# Editing a nanobody against a Bacteroidota DUF721 domain-containing protein

Target, a DUF721 domain-containing protein from Bacteroidota: MRKEHIQPIGDILKEYLKVFRLQSKIDETTLITSWKQVLGPSINSYTRDLSIRNKILYVSLTSSALRNELMLMRTRLIKELNDVVGTDVIEDIKFR

Starting nanobody, numbered sequentially along the chain: QVQLVESGGGLVQPGGSLRLSCAASGSTFRRYIEGWYRQAPGEQRESVASMNLFGFADYADSVKGRFTISRDNAKNTVALQMNSLKPEDTAVYYCHADSWRNGREIDYWGQGTQVTVSS

The predicted pose of the binder on its target:
């Protein structure tokens, strides 16, 4: 019978944190890739860049009129984008 | 077990109007893009009008200014008001919903309703 290795508690915690961190990055990617789906093809065509840093979604748009309209509904955008993923991925959106 | 059911199709004279309605029923799902596609015999299915959760609408160039999409969230319906109809608008019109759930994209389609514009 093979002798099983005993993992120190610290190693178990490191592995748990690695999985949690990977899931967080997956959630961020899911939110970003869902943008076209949530906003539709027209708004997506005006979107130059999307990135997430420190729970803030940064959105770069090619239309200042569209940017102003989306700024008025920022709270709703945050809610609906997080709902697509099923977790609170972002806390704020900043338009550039 | 989600069903989309269209209604309101029919025969109408050129210049006339029709209002299509699409009701969603069955298991709960969140619809992020709702809209209408159409397909004439021998042609590819094309997008006609769509609306996102926030009320932004997109229209095909051929129908812009004549068709209006609207949504009634309380009744869980989406409608297409079609004015100034032309013979080239003749097609089967399909209700469509694009959903996103736990990282998965899901498309739902109705059975279609015939719209015929003829004198």
């Amino acid at each position: 019978m093979r002798k099983e290795h005993i993992q120190p508690i610290g190693d178990i915690l490191k592995e748990y944190l690695k999985v949690f961190r990977l899931q967080s990055k997956i959630d961020e990617t899911t939110l970003i890739t869902s943008w076209k789906q949530v906003l539709g093809p027209s708004i997506n065509s005006y979107t130059r860049d999307l990135s997430i840093r420190n729970k803030i979604l940064y959105v770069s748009l090619t239309s200042s009129a569209l940017r102003n309209e989306l700024m008025l509904m920022r709270t709703r955008l945050i809610k609906e984008l997080n709902d697509v993923v099923g977790t609170d991925v972002i806390e704020d959106i900043k338009f550039r | 077990q989600v069903q989309l059911v269209e209604s309101g199709g029919g025969l109408v004279q050129p210049g006339g109007s029709l209002r299509l309605s699409c009701a969603a029923s069955g298991s709960t799902f969140r619809r992020y893009i709702e809209g209408w596609y159409r397909q004439a015999p021998g042609e590819q299915r094309e997008s006609v009008a769509s609306m996102n959760l926030f009320g932004f609408a997109d229209y095909a160039d051929s129908v812009k200014g004549r068709f209006t999409i609207s949504r009634d969230n309380a009744k869980n319906t989406v409608a297409l008001q079609m004015n100034s109809l032309k013979p080239e608008d003749t097609a089967v019109y399909y209700c469509h919903a694009d959903s996103w759930r736990n990282g998965r994209e899901i498309d739902y389609w109705g059975q279609g309703t015939q719209v015929t514009v003829s004198s």

Every structure and binding outcome here was predicted by computation, and none was measured.

## Round 1

The first edits were N52->G in CDR2 and G103->L in CDR3. N52 had rested against the target's L39 and hydrogen-bonded to its backbone, while G103 only grazed the target's T30 and V84.

The variant was predicted to be a severely compromised binder, and the starting design remained the parent. No reliable pose emerged. Losing the asparagine's hydrogen bond or crowding the glycine's space could each have been responsible.

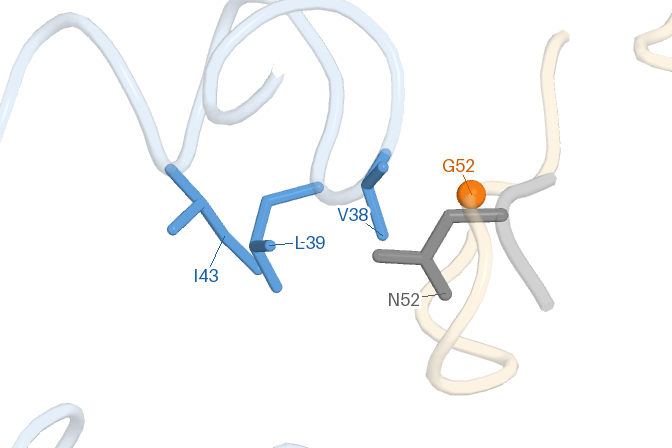
N52->G near the target's V38, L39 and I43, with the variant laid onto the parent's pose (old side chain gray, new orange, target residues blue). Here and below, any dashes link polar atoms that lie close in one sampled model; the text follows the consensus of the predictions, so the two can differ.

## Round 2

W100->F and E105->Q both fell in CDR3. The tryptophan had packed against the target's S34, Q37 and V84, and the glutamate against Q37.

The computed verdict was an improved binder, which became the parent. Both new residues kept the same partners, so the contacts did not explain the gain, though a smaller ring and a neutral amide were evidently acceptable here.

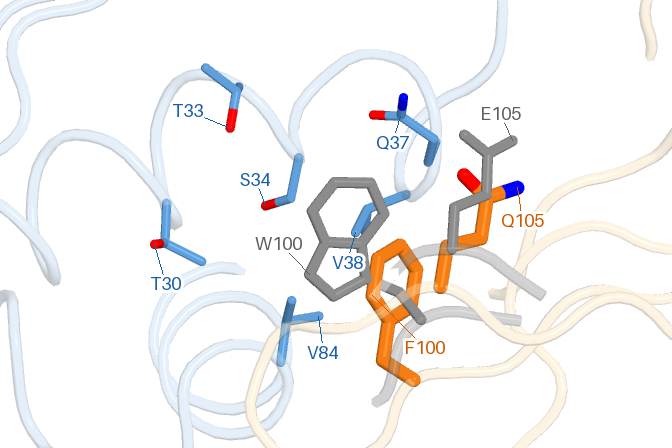
W100->F and E105->Q with the target's S34, Q37, V38 and V84.

## Round 3

Next came I33->R in CDR1 and N102->R in CDR3. I33 had leaned on the target's Q37, and N102 had brushed V84 and V85.

In predicted binding, this was an improvement over the parent, and both edits were kept. R33 stretched across the target's Q37, V38 and G40, and the binder's F100 picked up V38. R102 stayed peripheral, so the longer reach at 33 seemed the likelier contributor.

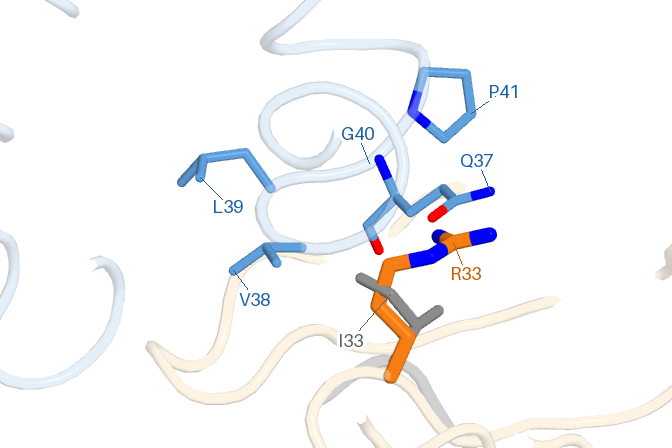
I33->R along the target's Q37 to P41.

## Round 4

R30->K was made alone in CDR1, where the arginine had packed and formed a salt bridge with the target's E80.

The variant behaved as an improved binder in the prediction and became the parent. Lysine bridged to the target's D83 as well as E80, which probably outweighed sitting near its positive K79.

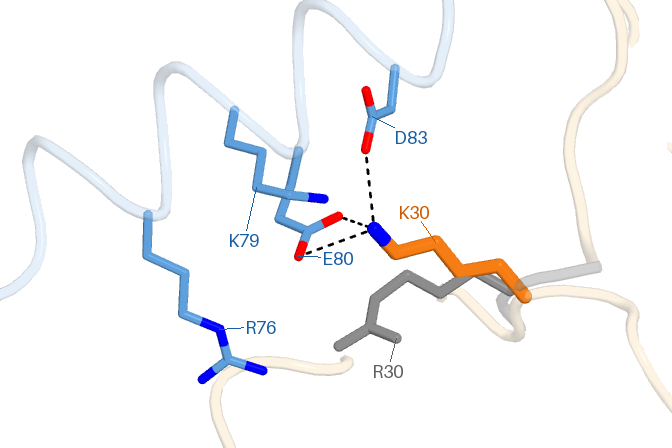
R30->K beside the target's K79, E80 and D83.

## Round 5

Y32->R in CDR1 was paired with F54->L in CDR2. Y32 had covered the target's V38 and V84, and F54 had nestled among L39, M73, R76, L77 and E80.

The modelled verdict was a badly impaired binder, so the parent stood. R32 gained a salt bridge to the target's E80 but left V38, while L54 lost L77 and E80. A new charge pair apparently could not replace the packing of the aromatic rings.

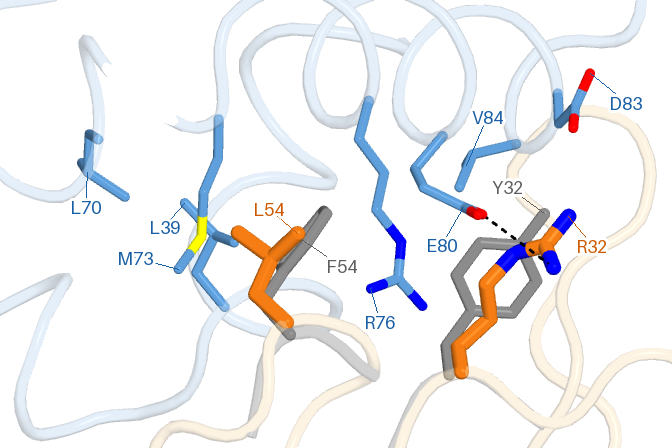
Y32->R and F54->L with the target's L39, M73, R76, E80 and V84.

## Round 6

Y32->W and F54->W enlarged those same rings, and G103->I replaced a glycine whose backbone now hydrogen-bonded to that of the target's V84.

For predicted binding, this was a long step backward, and the edits were dropped. The complex could not be modelled with confidence. Overcrowding was plausible, but could not be traced to any one position.

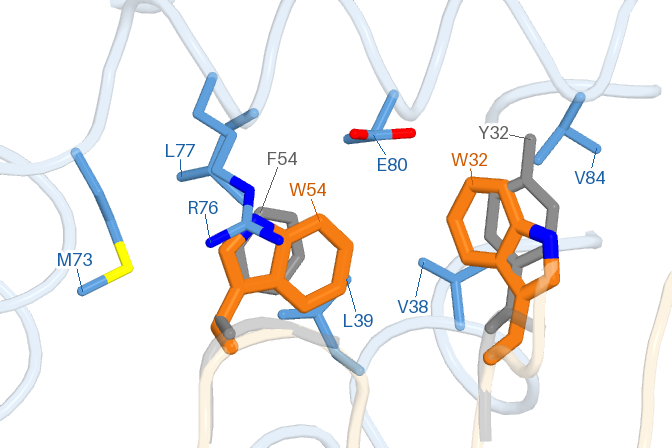
Y32->W and F54->W near the target's V38, L39, M73, L77 and V84.

## Round 7

L53->D and F56->I altered CDR2. L53 had lain against the target's E80, with its backbone hydrogen-bonded to R76, and F56 had spanned I43, L66, E69, L70 and M73.

The variant came out as a much weaker predicted binder and was discarded. D53 formed a salt bridge with the target's R76 but put negative charge beside E80, and I56 retained only I43. The binder's K30 also lost its bridge to D83. Repulsion and a poorly covered hydrophobic patch may both have mattered.

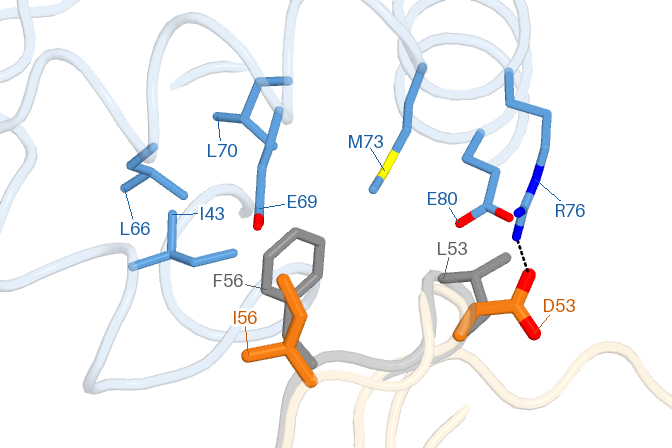
L53->D and F56->I with the target's I43, L70, M73, R76 and E80.

## Round 8

This round combined N52->M, F54->D and R102->L. N52 had bonded to the backbone of the target's L39, F54 had filled the site between L39 and L77, and R102 had skimmed V84 and V85.

The computed call was severe impairment, leaving the parent unchanged. There was no trustworthy pose, but methionine cannot reproduce the asparagine's hydrogen bond, and a carboxylate would be expected to suit that largely greasy site poorly.

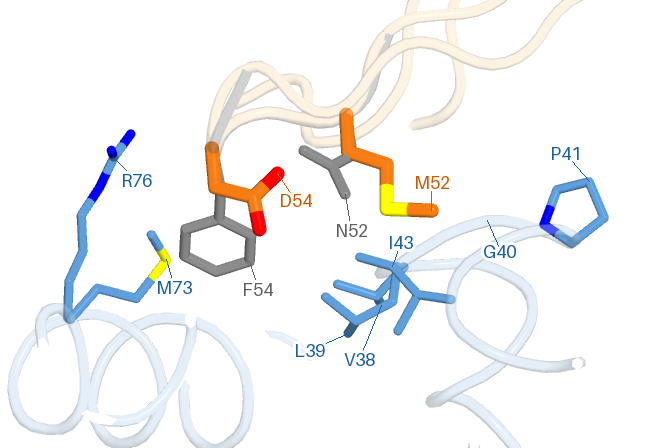
N52->M and F54->D near the target's L39, M73 and R76, with the variant laid onto the parent's pose.

## Round 9

R33->Y was tried with R102->L. R33 had lain over the target's Q37, V38 and G40, hydrogen-bonding to the Q37 backbone, while R102 sat lightly by V84 and V85.

Predicted binding fell far below the parent's, and neither edit was kept. Y33 packed only against the target's G40 and P41, and L102 remained marginal. The binder's Q105 gained a hydrogen bond to Q37, but this seemingly did not replace the arginine's hold.

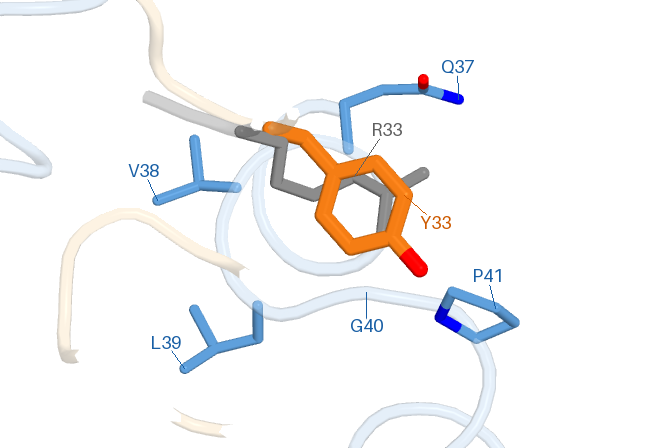
R33->Y beside the target's Q37, V38, G40 and P41.

## Round 10

The edits were F29->V, L53->I and D98->T, one in each CDR. F29 had no consistent target contact, L53 had met the target's R76 and E80, and D98 had hydrogen-bonded to Q37.

The variant was modelled as an improved binder and became the parent. I53 kept the leucine's contacts, while neither V29 nor T98 steadily touched the target. The binder's Y32 gained packing against E80, and its F100 against S34, so the benefit may have come indirectly, from how the loops settled.

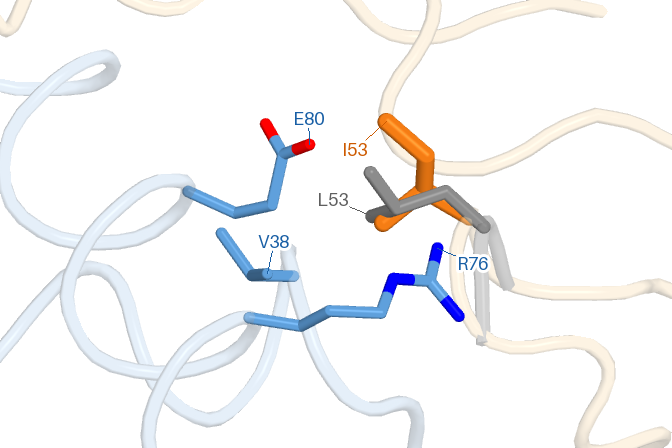
L53->I with the target's V38, R76 and E80.

## Round 11

Y32->N and N52->F swapped aromatic and amide side chains. Y32 had packed against the target's V38, E80 and V84, and N52 had bonded to the L39 backbone.

The predicted verdict was a heavily impaired binder, and the parent stayed. N32 hardly reached the target. F52 spread from the target's V38 to P41 without the hydrogen bond, and the binder's R33 lost its packing on Q37 and V38, suggesting that the new bulk disturbed a neighbour.

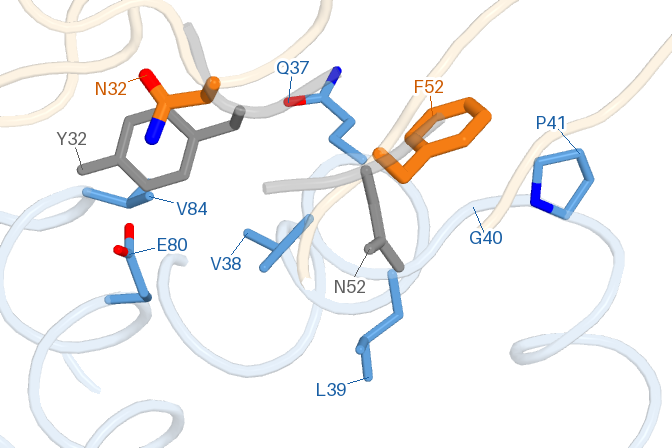
Y32->N and N52->F with the target's V38 to P41, E80 and V84.

## Round 12

K30->N, N52->V and Q105->T replaced the lysine bridging the target's E80 and D83, the asparagine bonded to L39, and the glutamine resting on Q37.

In computed binding, this was a major setback, and it was not carried forward. N30 and T105 made only glancing contact, while V52 packed against the target's V38 and L39 with no hydrogen bond. Extra packing by the binder's F54 and F56 apparently could not offset the lost polar interactions.

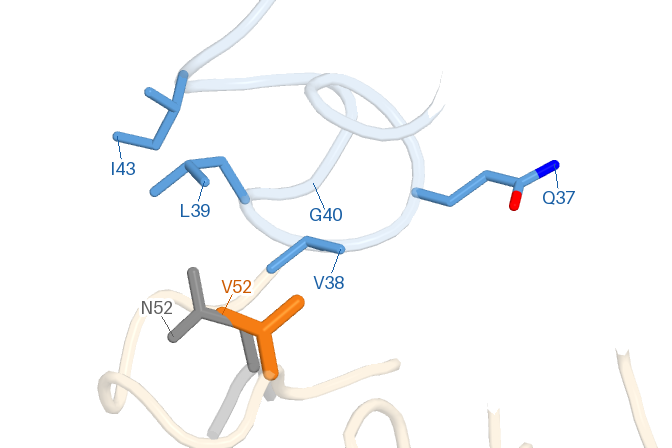
N52->V beside the target's V38, L39 and G40.

## Round 13

F54->M and F100->L removed the ring lodged between the target's L39 and L77 and the ring covering S34, V38 and V84.

The variant was predicted to be a weaker binder and was set aside. M54 held the target's M73, R76 and L77 but lost L39 and E80, and L100 touched only Q37 and V84. Hydrophobicity without a broad, flat ring seemed insufficient at one or both sites.

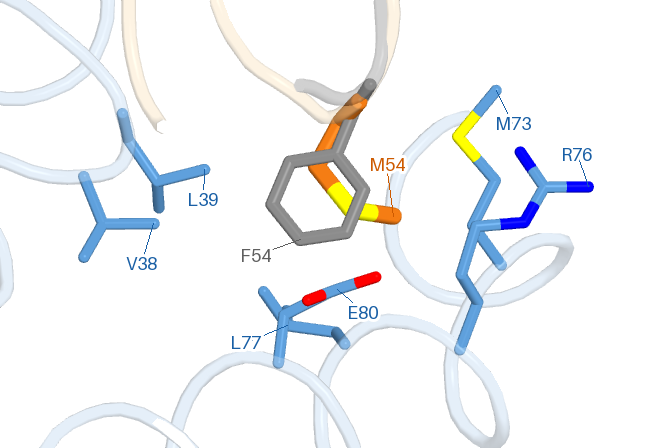
F54->M among the target's L39, M73, R76, L77 and E80.

## Round 14

R33->N came with D58->M in CDR2. R33 had hydrogen-bonded to both the side chain and backbone of the target's Q37, and D58 had packed against P41 and S42, bonding to the S42 backbone.

The modelled verdict was a much poorer binder, so the parent remained. N33 was probably too short, only brushing the target, and M58 kept the packing but gave up the hydrogen bond.

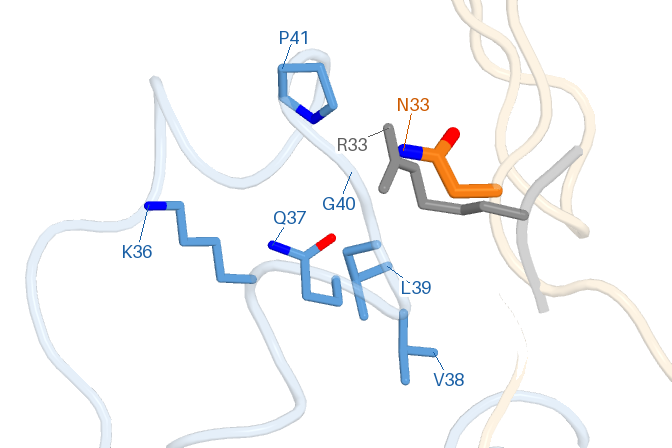
R33->N near the target's Q37, G40 and P41.

## Round 15

Y32->W and N52->E changed the tyrosine over the target's V38, E80 and V84 and the asparagine at L39.

For predicted binding, this was a step backward, and both edits were dropped. W32 looked well accommodated, reaching the target's D83 and bonding to the E80 backbone. E52 lost the bond to L39, as a carboxylate would if the partner were a backbone carbonyl. The binder's R33 and F100 also slipped off V38, which may have added to the cost.

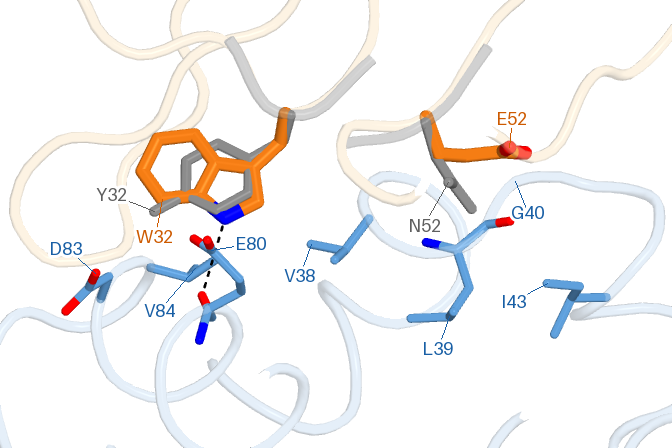
Y32->W and N52->E with the target's V38, L39, E80, D83 and V84.

## Round 16

R33->Y was combined with D58->E and R102->K. The old residues had respectively gripped the target's Q37, bonded to the S42 backbone, and grazed V84 and V85.

The variant behaved as a severely compromised binder in the model and was discarded. E58 and K102 preserved their predecessors' contacts, whereas Y33 packed only against the target's G40. As in round 9, losing the arginine was the likeliest cause.

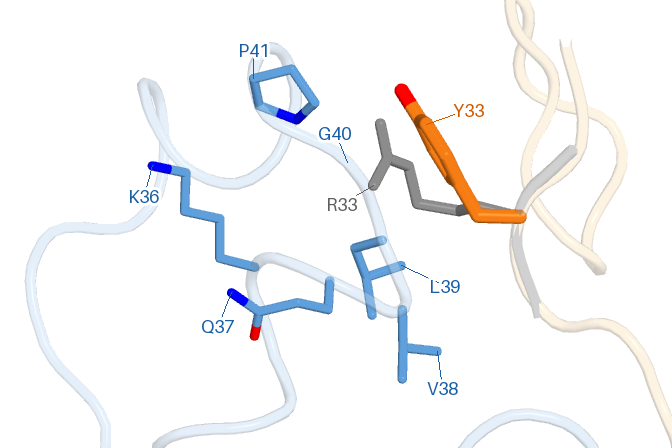
R33->Y with the target's Q37, V38 and G40.

## Round 17

K30->D reversed the charge facing the target's E80 and D83, and G103->R added a side chain where the binder's backbone bonded to V84.

The computed verdict was a greatly impaired binder, and the parent stood. R103 kept that bond, formed a salt bridge with the target's D27, and hydrogen-bonded to T30 and the V85 backbone. However, D30 lost steady contact, probably repelled by the acidic patch, and the binder's R33 lost its packing. Any merit in R103 was masked.

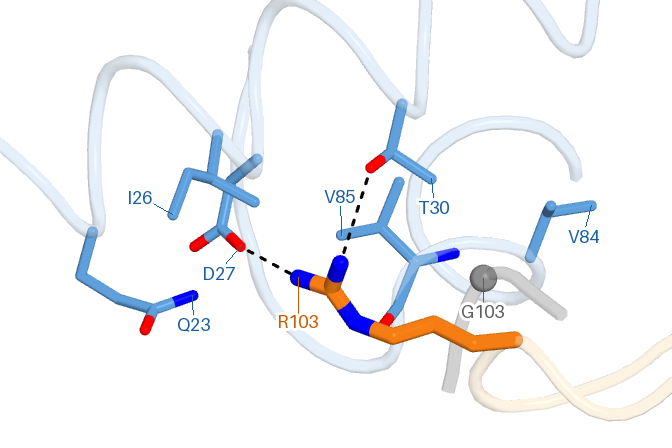
G103->R with the target's D27, T30, V84 and V85.

## Round 18

K30->N, F56->Y and F100->T altered the lysine paired with the target's E80 and D83, the ring on I43, E69, L70 and M73, and the ring on S34, V38 and V84.

Predicted binding was far poorer than the parent's, and nothing was kept. Y56 hydrogen-bonded to the target's E69 but lost L70, while N30 and T100 scarcely made contact. The missing salt bridges and ring probably outweighed the new bond.

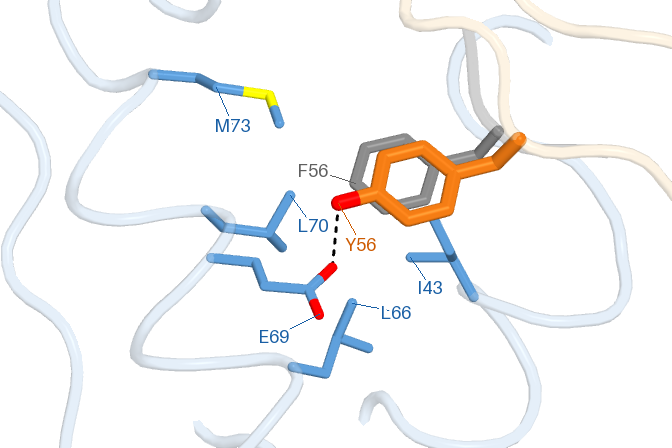
F56->Y beside the target's I43, E69, L70 and M73.

## Round 19

K30->R and R33->I restored starting residues, alongside Q105->R. K30 had bridged the target's E80 and D83, while R33 and Q105 had both engaged Q37.

The variant was predicted to be a weaker binder, and the parent was retained. R30 lost the target's D83, I33 was left packing on Q37 without hydrogen bonds, and R105 only brushed it. The result was consistent with undoing gains from rounds 3 and 4.

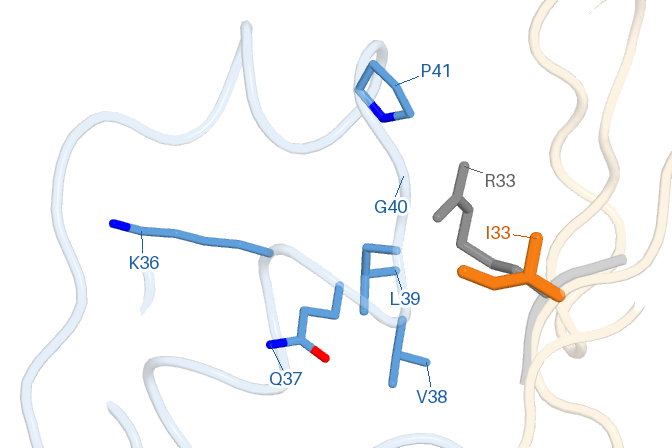
R33->I near the target's Q37, V38 and G40.

## The best design and what this target wants

The best design came from round 10, carrying F29->V, R30->K, I33->R, L53->I, D98->T, W100->F, N102->R and E105->Q. It was predicted to bind far better than the start, with a confidently modelled interface.

Final nanobody: QVQLVESGGGLVQPGGSLRLSCAASGSTVKRYREGWYRQAPGEQRESVASMNIFGFADYADSVKGRFTISRDNAKNTVALQMNSLKPEDTAVYYCHATSFRRGRQIDYWGQGTQVTVSS

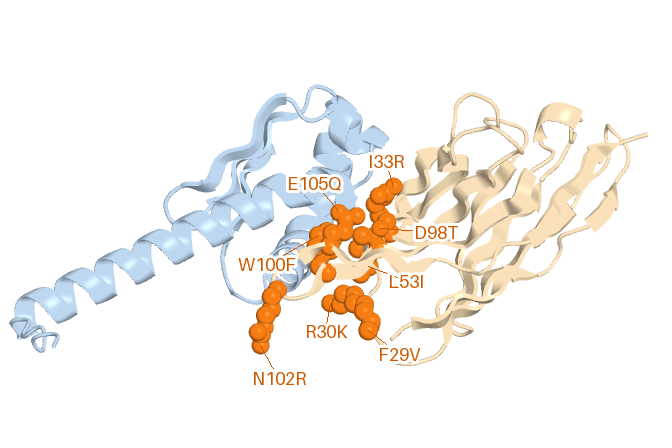
The whole final complex, with the target pale blue, the binder pale orange, and side chains that differ from the start as orange spheres.

The predictions favored aromatic rings on the target's hydrophobic helical surfaces: the binder's F54 between L39, M73 and L77, its F56 over I43, L70 and M73, and its Y32 and F100 on V38 and V84. Every variant that traded one of these for a non-aromatic residue lost ground.

Around that core, they favored polar residues of the right reach. The binder's K30 paired with the target's E80 and D83, its R33 gripped Q37, and its N52 bonded to the L39 backbone, a bond that no replacement was seen to make. In support, the binder's I53 packed against E80, D58 met S42, Q105 rested on Q37, and the backbone at 103 bonded to V84.

The predictions argued against acidic side chains facing the target's E80 and D83, short or aromatic replacements for the binder's R33, and giving up N52 for extra packing. Only R30->K was tested alone, so the other preferences were inferred from edits made in combination.